# A minibinder against a virus tail fibre assembly protein

The target is a virus tail fibre assembly protein, lambda gpK, from Humidesulfovibrio mexicanus: MYARIIDGRVAERTEKMPALGETECALIVEVDADVQVGWLWTPEGCVAPTAPPAPDPNAAIDAEILALEATVTQRRLREALLTDEGKTWLAEVEARIAALRTARA

The starting design is a helical minibinder of 94 residues: SEGERLKREALEAINKLLAQVQEFIKKVKSDSSRANAELIETYLNMLRQAVLEKPPAGHERSFRKIMRTFRSFERNFEQLKEIARREEEAAAAQ

Predicted starting complex, target first:
């Protein structure tokens, strides 16, 4: 099995050794049969690309909690003490924060 | 030790081919063949650095894998030399 390497990646697989390309800078390396298009070339052989790290499942939740907490200013707290509208607003923010905390992994 | 022998042999082989490729780059007339030879040189330098960065002990398998890749580049260079020879013969026939 042969791989055509372009820009450090497997671009093509063939069973027969291909000719060097006339218009592209490419190398032909002998590879194991499991090597696939998109794999990375290394000095020790081709390797499957690693997936990007899985996103932290809590990162978006924690960012939203932080944003909600930032809306609770001293002015908003005073309004919650002094008005029904301020109390309702603050209760909704706290309920949303509680729901987000419950949704954490 | 086997690791010391494999490392030494890998560096000797790589350096020998690098010297040949570098000499070819100086002499080749075709821009296409020069660009392909420069690519082979780049990858050979990557193999050389991979060998240099490994201590001999415990890396015998790595040295063997690198030499397998090296043999592929030897084959690429032989093809390139043949292409360049044919191009020069065609130009001389004009």
């Amino acid at each position: 099995m042969y791989a055509r390497i372009i820009d450090g990646r497997v671009a093509e697989r063939t069973e027969k050794m291909p000719a060097l390309g006339e218009t592209e800078c490419a190398l032909i390396v002998e590879v194991d049969a499991d090597v696939q298009v998109g794999w990375l070339w290394t000095p020790e052989g081709c390797v499957a690309p690693t997936a990007p790290p899985a996103p932290d499942p809590n990162a978006a939740i924690d960012a939203e909690i932080l944003a909600l907490e930032a809306t609770v200013t001293q002015r908003r707290l005073r309004e919650a003490l002094l008005t029904d509208e301020g109390k309702t607003w603050l209760a909704e923010v706290e309920a949303r924060i509680a729901a987000l905390r419950t949704a954490r992994a | 030790s086997e690791g010391e022998r494999l490392k030494r042999e890998a560096l000797e082989a790589i350096n020998k081919l690098l010297a040949q490729v570098q000499e070819f780059i100086k002499k080749v007339k075709s821009d296409s063949s020069r660009a392909n030879a420069e690519l082979i040189e780049t990858y050979l330098n990557m193999l050389r650095q991979a060998v240099l960065e490994k201590p001999p002990a415990g890396h015998e398998r790595s040295f063997r894998k690198i030499m397998r890749t090296f043999r592929s580049f030897e084959r690429n260079f032989e093809q390139l030399k043949e292409i360049a020879r044919r191009e020069e013969e065609a130009a001389a026939a004009q």

Binder helices 2 and 3 cover the target's hydrophobic Leu27, Val29, Trp41 and Pro43. Around these lie the target's acidic Glu30, Asp32 and Glu44 and a loop carrying Leu20. All structures and effects here are computed, not measured, and come from comparing predicted interfaces. Each candidate is built on the best design so far and judged against it.

## Around the target's Leu20 and Ala26

The first candidate has tyrosine in place of Ser72 and tryptophan in place of Gln79, both on helix 3. In the predictions it looks like a large step backward. Ser72 had rested against the target's Val29 and hydrogen-bonded to the Glu30 backbone, while Gln79 lay against the target's Leu20. Now no reliable bound arrangement emerges, perhaps because the rings need more room than these sites offer.

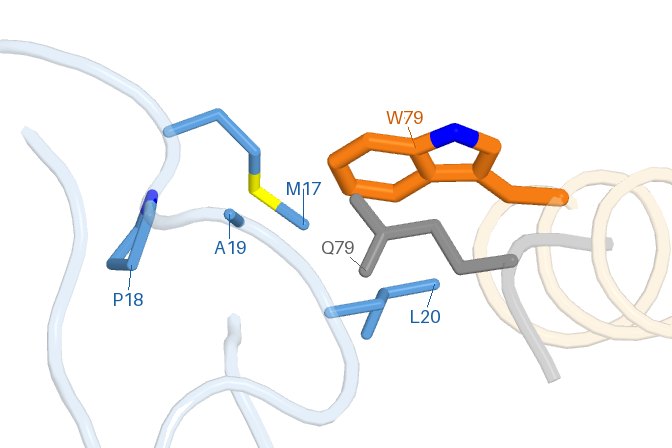
Tryptophan in place of Gln79 near the target's Met17, Pro18, Ala19 and Leu20, with the old side chain gray, the new one orange and target residues blue. Each close-up shows one of several predicted models, with close polar atoms joined by dashes; the text follows the consensus of the predictions, so the two can differ.

Glutamine in place of Asn36, with lysine in place of Arg75, is predicted to enhance affinity. On helix 2, Asn36 only grazed the target, whereas the longer glutamine hydrogen-bonds to the target's Ala26 backbone. Lys75 keeps arginine's contact with the target's Met17 and its salt bridge to Glu30. The new bond is a plausible cause, though it is not tested separately. Both substitutions carry forward.

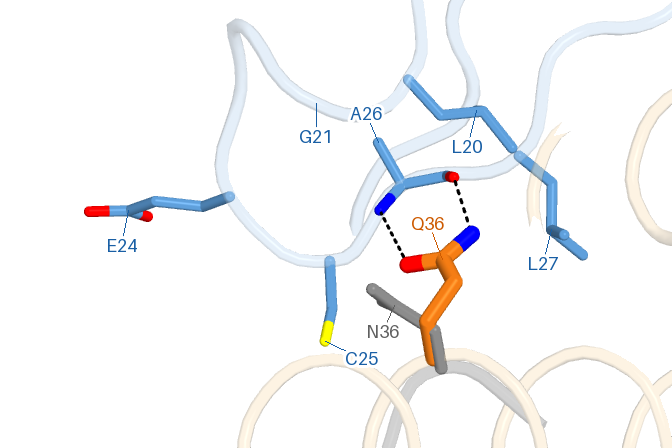
Glutamine in place of Asn36, with the target's Leu20, Glu24, Cys25 and Ala26.

A candidate with asparagine in place of Ser32, valine in place of Ala35 and isoleucine in place of Phe73 may well bind as tightly as the best design so far, according to the model. Position 32 stays clear of the target. Val35 settles against the target's Cys25, while Ile73 keeps phenylalanine's contact with the target's Leu27 but loses Val29 and Trp41. Gains and losses may cancel, and nothing is kept.

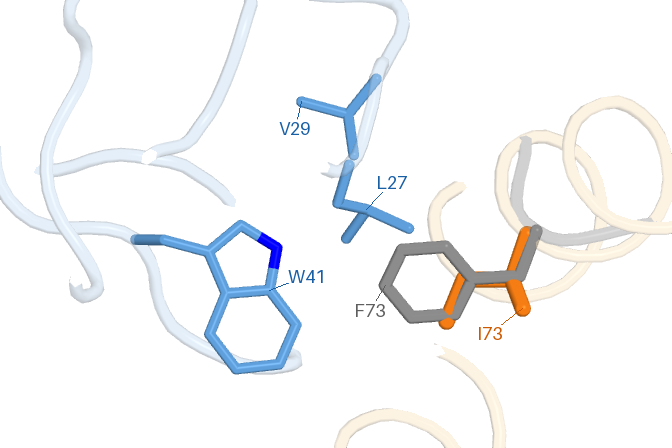
Isoleucine in place of Phe73, with the target's Leu27, Val29 and Trp41.

Putting asparagine in place of Ser72, valine in place of Asn76 and serine in place of Ile83 greatly weakens predicted binding. Asn72 still bonds to the target's Glu30 backbone but leaves Val29. Valine cannot supply Asn76's hydrogen bond to the target's Ile28 backbone, and Ser83 largely gives up isoleucine's contact with the target's Leu20. The binder's Gln36 and Tyr43 lose their bonds too, suggesting a wider loosening.

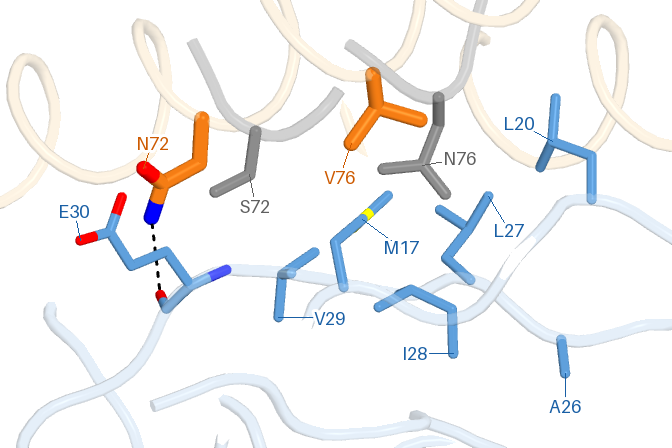
Valine in place of Asn76 and asparagine in place of Ser72, with the target's Leu27, Ile28, Val29 and Glu30.

## The target's Trp41 patch and its flanks

With asparagine in place of Ser32, isoleucine in place of Tyr43 and tyrosine in place of Arg68, the computed result is a major setback. The model cannot place the binder with confidence. Tyr43 had spanned the target's Ile5, Leu27 and Trp41 and bonded to the Gly8 backbone, while Arg68 paired with the target's Asp32. Losing the ring, the charge or both may be responsible.

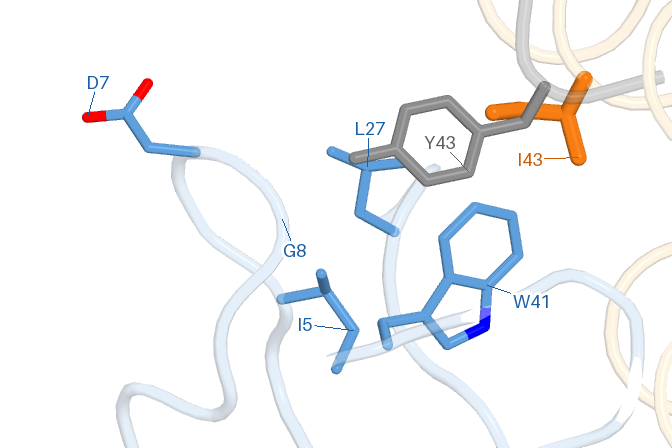
Isoleucine in place of Tyr43, with the target's Ile5, Gly8, Leu27 and Trp41.

Threonine in place of Ser32 is predicted to preserve affinity. Neither side chain makes lasting contact with the target, and although the binder's Gln36 now touches the target's Leu20, no advantage follows. Serine stays.

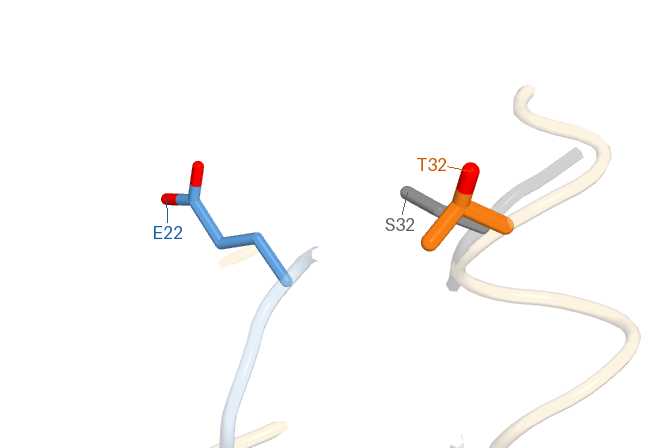
Threonine in place of Ser32, with the target's Glu22.

Taken alone, asparagine in place of Thr69 is expected to bind more tightly than the best design so far. On helix 3, threonine lay against the target's Trp41 and bonded to the Pro43 backbone. Asparagine keeps both interactions and adds hydrogen bonds to the target's Trp41 and the Thr42 backbone. Its amide both donates and accepts hydrogen bonds, which probably suits this polar edge of a hydrophobic patch. Asn69 carries forward.

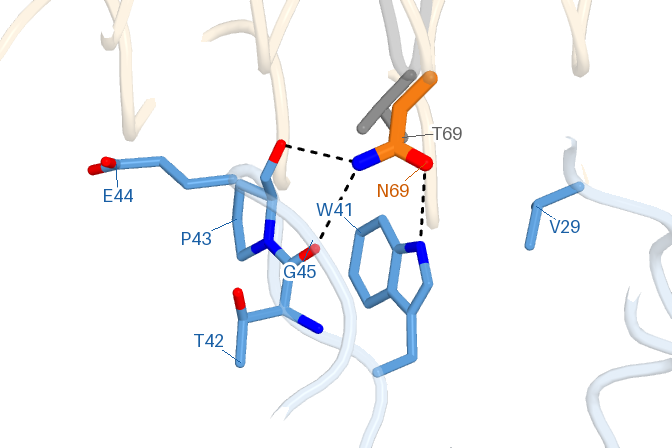
Asparagine in place of Thr69, with the target's Trp41, Thr42 and Pro43.

Glutamine in place of Leu39, threonine in place of Ile40 and leucine in place of Arg68 together weaken modelled binding sharply. Gln39 gains a bond to the target's Cys25 backbone but loses leucine's contact with Ala26, and position 40 still only brushes the target's Leu27. Leu68 abandons arginine's salt bridges to the target's Glu30 and Asp32 and its bond to the Val31 backbone, which is probably costly.

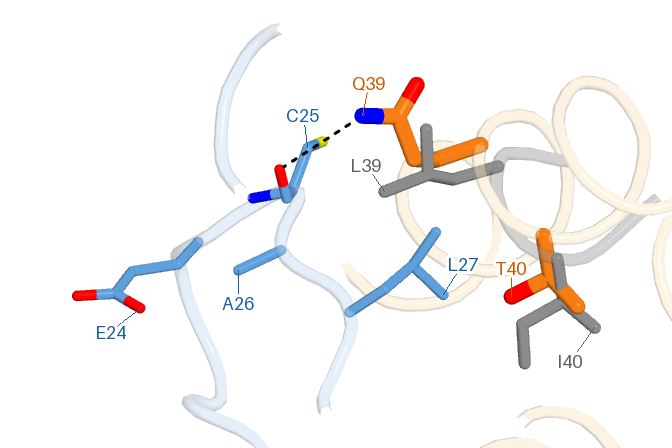
Glutamine in place of Leu39 and threonine in place of Ile40, with the target's Cys25, Ala26 and Leu27.

Glycine in place of Lys65 looks like a wash in the predictions. Lysine's contact with the target's Glu44 mostly disappears, as does the binder's Ser62 bond to that residue. These peripheral contacts seem to contribute little, but without a gain lysine stays.

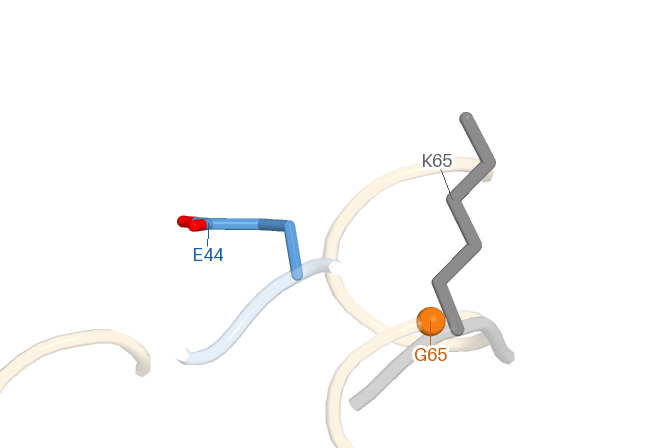
Glycine in place of Lys65, with the target's Glu44.

The candidate with lysine in place of Met46, arginine in place of Lys75 and alanine in place of Glu88 comes out as affinity-preserving in the model. Lys46 lies against the target's Trp41 as methionine did, and position 88 remains off the interface. Arg75 keeps the target's Met17 contact and restores a Glu30 salt bridge that Lys75 had since lost. Either basic residue seems acceptable there, and none of these substitutions is kept.

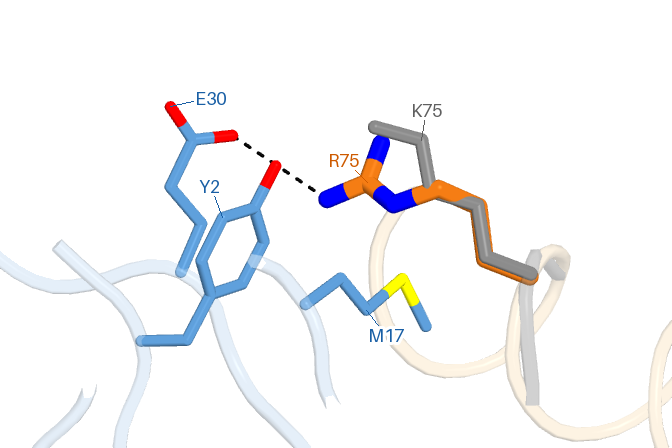
Arginine in place of Lys75, with the target's Tyr2, Met17 and Glu30.

## The target's backbone at Pro18, Leu20 and Ile28

With tryptophan in place of Ala50 and isoleucine in place of Gln79, the model suggests looser binding than for the best design so far. Trp50 keeps alanine's contact with the target's Pro43 and adds a bond to Glu44. Gln79, however, was by now hydrogen-bonding to the target's backbone at Pro18 and Leu20, and isoleucine offers only nonpolar contact with Met17 and Leu20. Those lost bonds may outweigh the added surface.

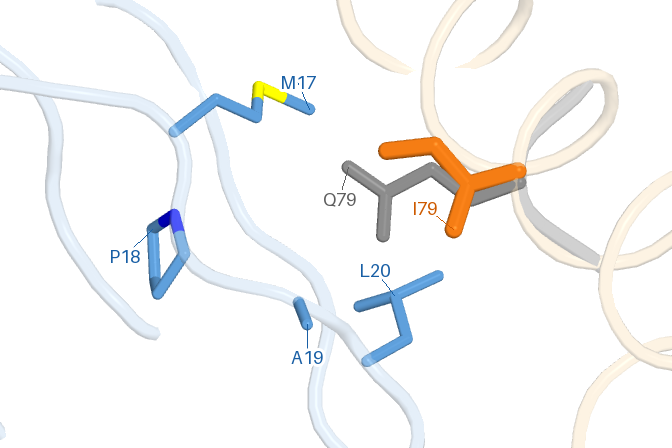
Isoleucine in place of Gln79, with the target's Met17, Pro18, Ala19 and Leu20.

Alanine in place of both Ser72 and Gln79 weakens predicted binding. The alanines still touch the target's Val29 and Leu20, respectively, but neither side chain can hydrogen-bond to its backbone. Since these residues are small, crowding is an unlikely explanation, which points to the missing polar groups.

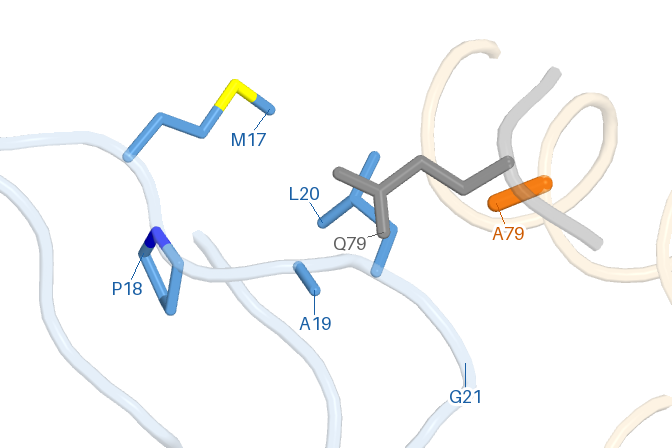
Alanine in place of Gln79, with the target's Pro18, Ala19 and Leu20.

Isoleucine in place of Asn76 looks like a step backward in the model. It touches the target's Leu20, Leu27 and Ile28 just as asparagine did, but drops the bond to the Ile28 backbone. The binder's Asn69 and Gln79 also lose bonds, while nonpolar contacts grow elsewhere. This lone substitution shows that hydrophobic surroundings need not favor a hydrophobic residue, probably because a covered backbone group still needs a partner.

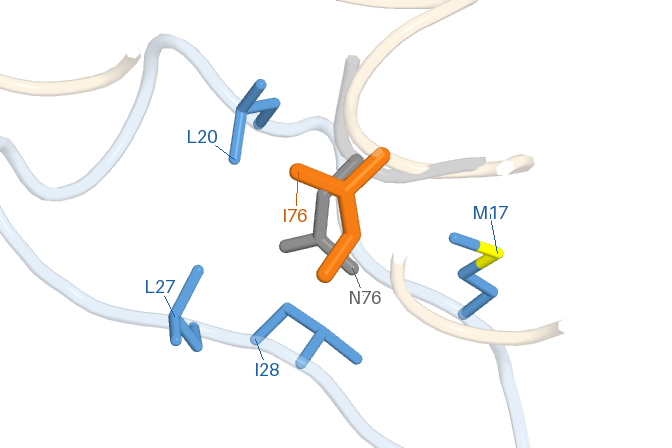
Isoleucine in place of Asn76, with the target's Met17, Leu20, Leu27 and Ile28.

Glutamine in place of Leu39, glutamate in place of Arg68 and arginine in place of Gln79 are together predicted to lower affinity. Gln39 retains only the target's Leu27, and Arg79 keeps the bond to the target's Pro18 backbone but loses that to Leu20. Glu68 disengages, as might be expected of a negative charge facing the target's Glu30 and Asp32.

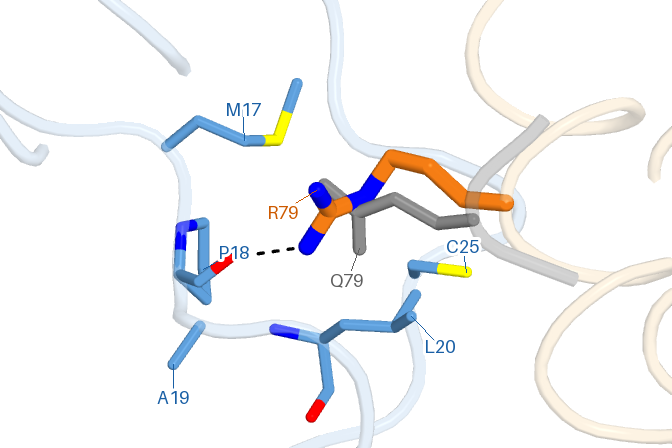
Arginine in place of Gln79, with the target's Met17, Pro18, Ala19 and Leu20.

## The target's Leu27 and the surrounding surface

A candidate with arginine in place of Lys26, methionine in place of Ile40 and alanine in place of Phe70 is expected to bind more tightly than the best design so far. Longer, flexible Met40 settles against the target's Leu27, which isoleucine only skimmed. Elsewhere, the binder's Lys65 gains a salt bridge to the target's Asp32. Positions 26 and 70 stay off the target but could act through the binder's fold, so methionine cannot take sole credit. All three carry forward.

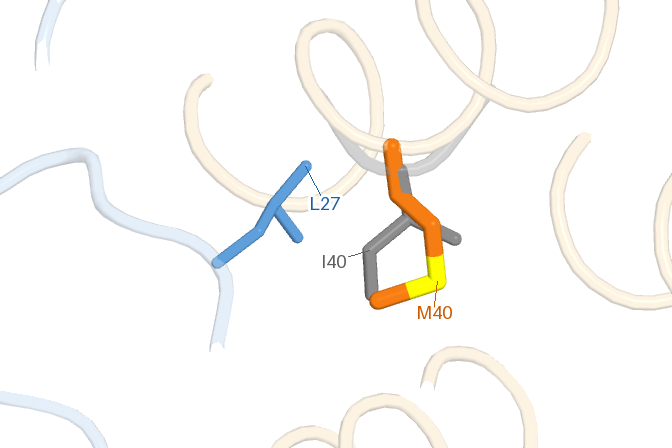
Methionine in place of Ile40, with the target's Leu27.

Lysine in place of Arg68, with tyrosine in place of Gln79, greatly weakens computed binding. Lys68 keeps the salt bridge to the target's Asp32 but loses contact with Val31. Tyr79 trades glutamine's backbone bonds and its hold on the target's Ala19 and Leu20 for contact with Met17. The binder's Asn69 also loses its bond to the target's Trp41. Keeping the charge at position 68 is not enough to offset these changes.

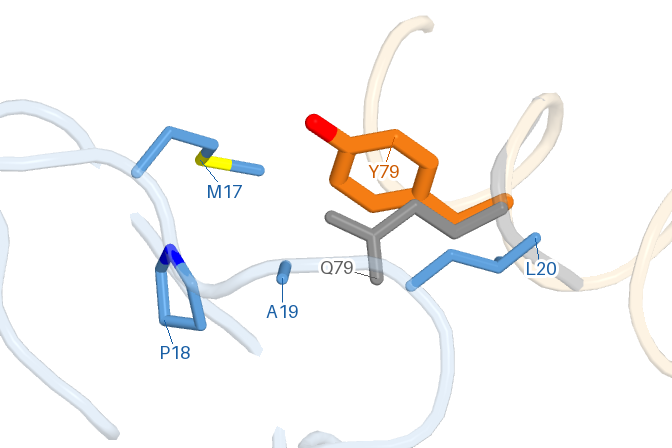
Tyrosine in place of Gln79, with the target's Met17, Pro18, Ala19 and Leu20.

Phenylalanine in place of Leu47, with methionine in place of Ser72, looks like a large step backward in the predictions. No dependable complex emerges. Leu47 had fitted against the target's Trp41 and Pro43, and Ser72 against its Val29 and Glu30 backbone. Either larger side chain might push the helices off the surface.

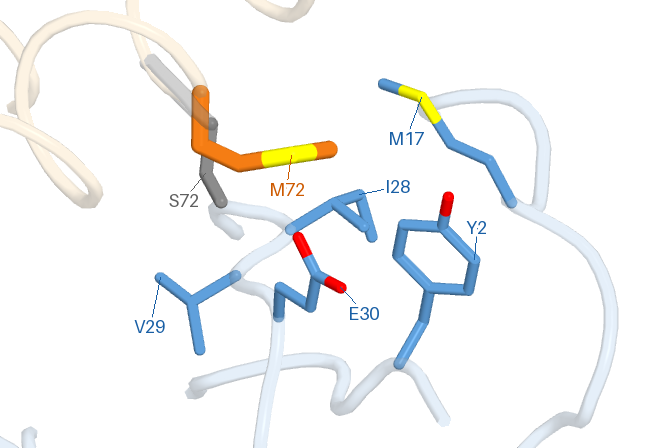
Methionine in place of Ser72, with the target's Ile28, Val29 and Glu30.

## The whole interface

The best design overall carries Arg26, Gln36, Met40, Asn69, Ala70 and Lys75. It is predicted to bind far better than the start, with a confidently modelled interface.

Its sequence is: SEGERLKREALEAINKLLAQVQEFIRKVKSDSSRAQAELMETYLNMLRQAVLEKPPAGHERSFRKIMRNARSFEKNFEQLKEIARREEEAAAAQ

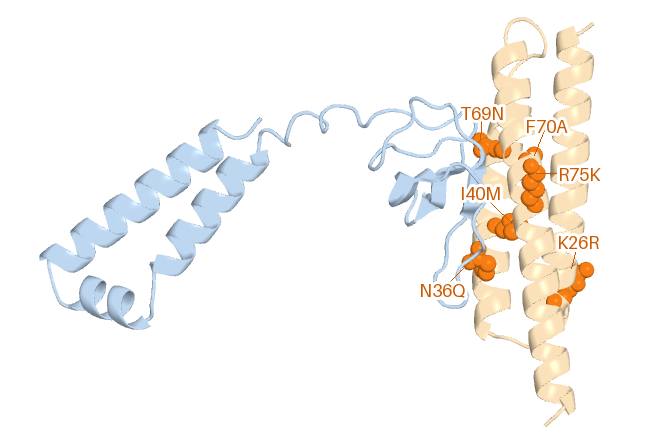
The final complex, with the target pale blue, the binder pale orange and side chains that differ from the start as orange spheres.

The predictions favor a hydrophobic center, with the binder's Leu39, Met40, Tyr43, Leu47 and Phe73 covering the target's Leu27, Val29, Trp41 and Pro43. Around it they favor neutral polar side chains that reach the target's backbone: Gln36 to Ala26, Asn69 to Thr42 and Pro43, Ser72 to Glu30, Asn76 to Ile28, and Gln79 to Pro18 and Leu20. Arginine at binder position 68 suits the acidic patch around the target's Asp32, while binder positions 32, 46, 65 and 75 appear more tolerant.

The support is cleanest for Asn69 and Asn76, each tested by a single substitution. Every candidate that replaced Ser72, Gln79 or Arg68 fared worse, though always with other changes present. On this evidence, the predictions favor avoiding bulk at position 72, keeping the positive charge at 68, and not trading backbone hydrogen bonds for extra hydrophobic contact.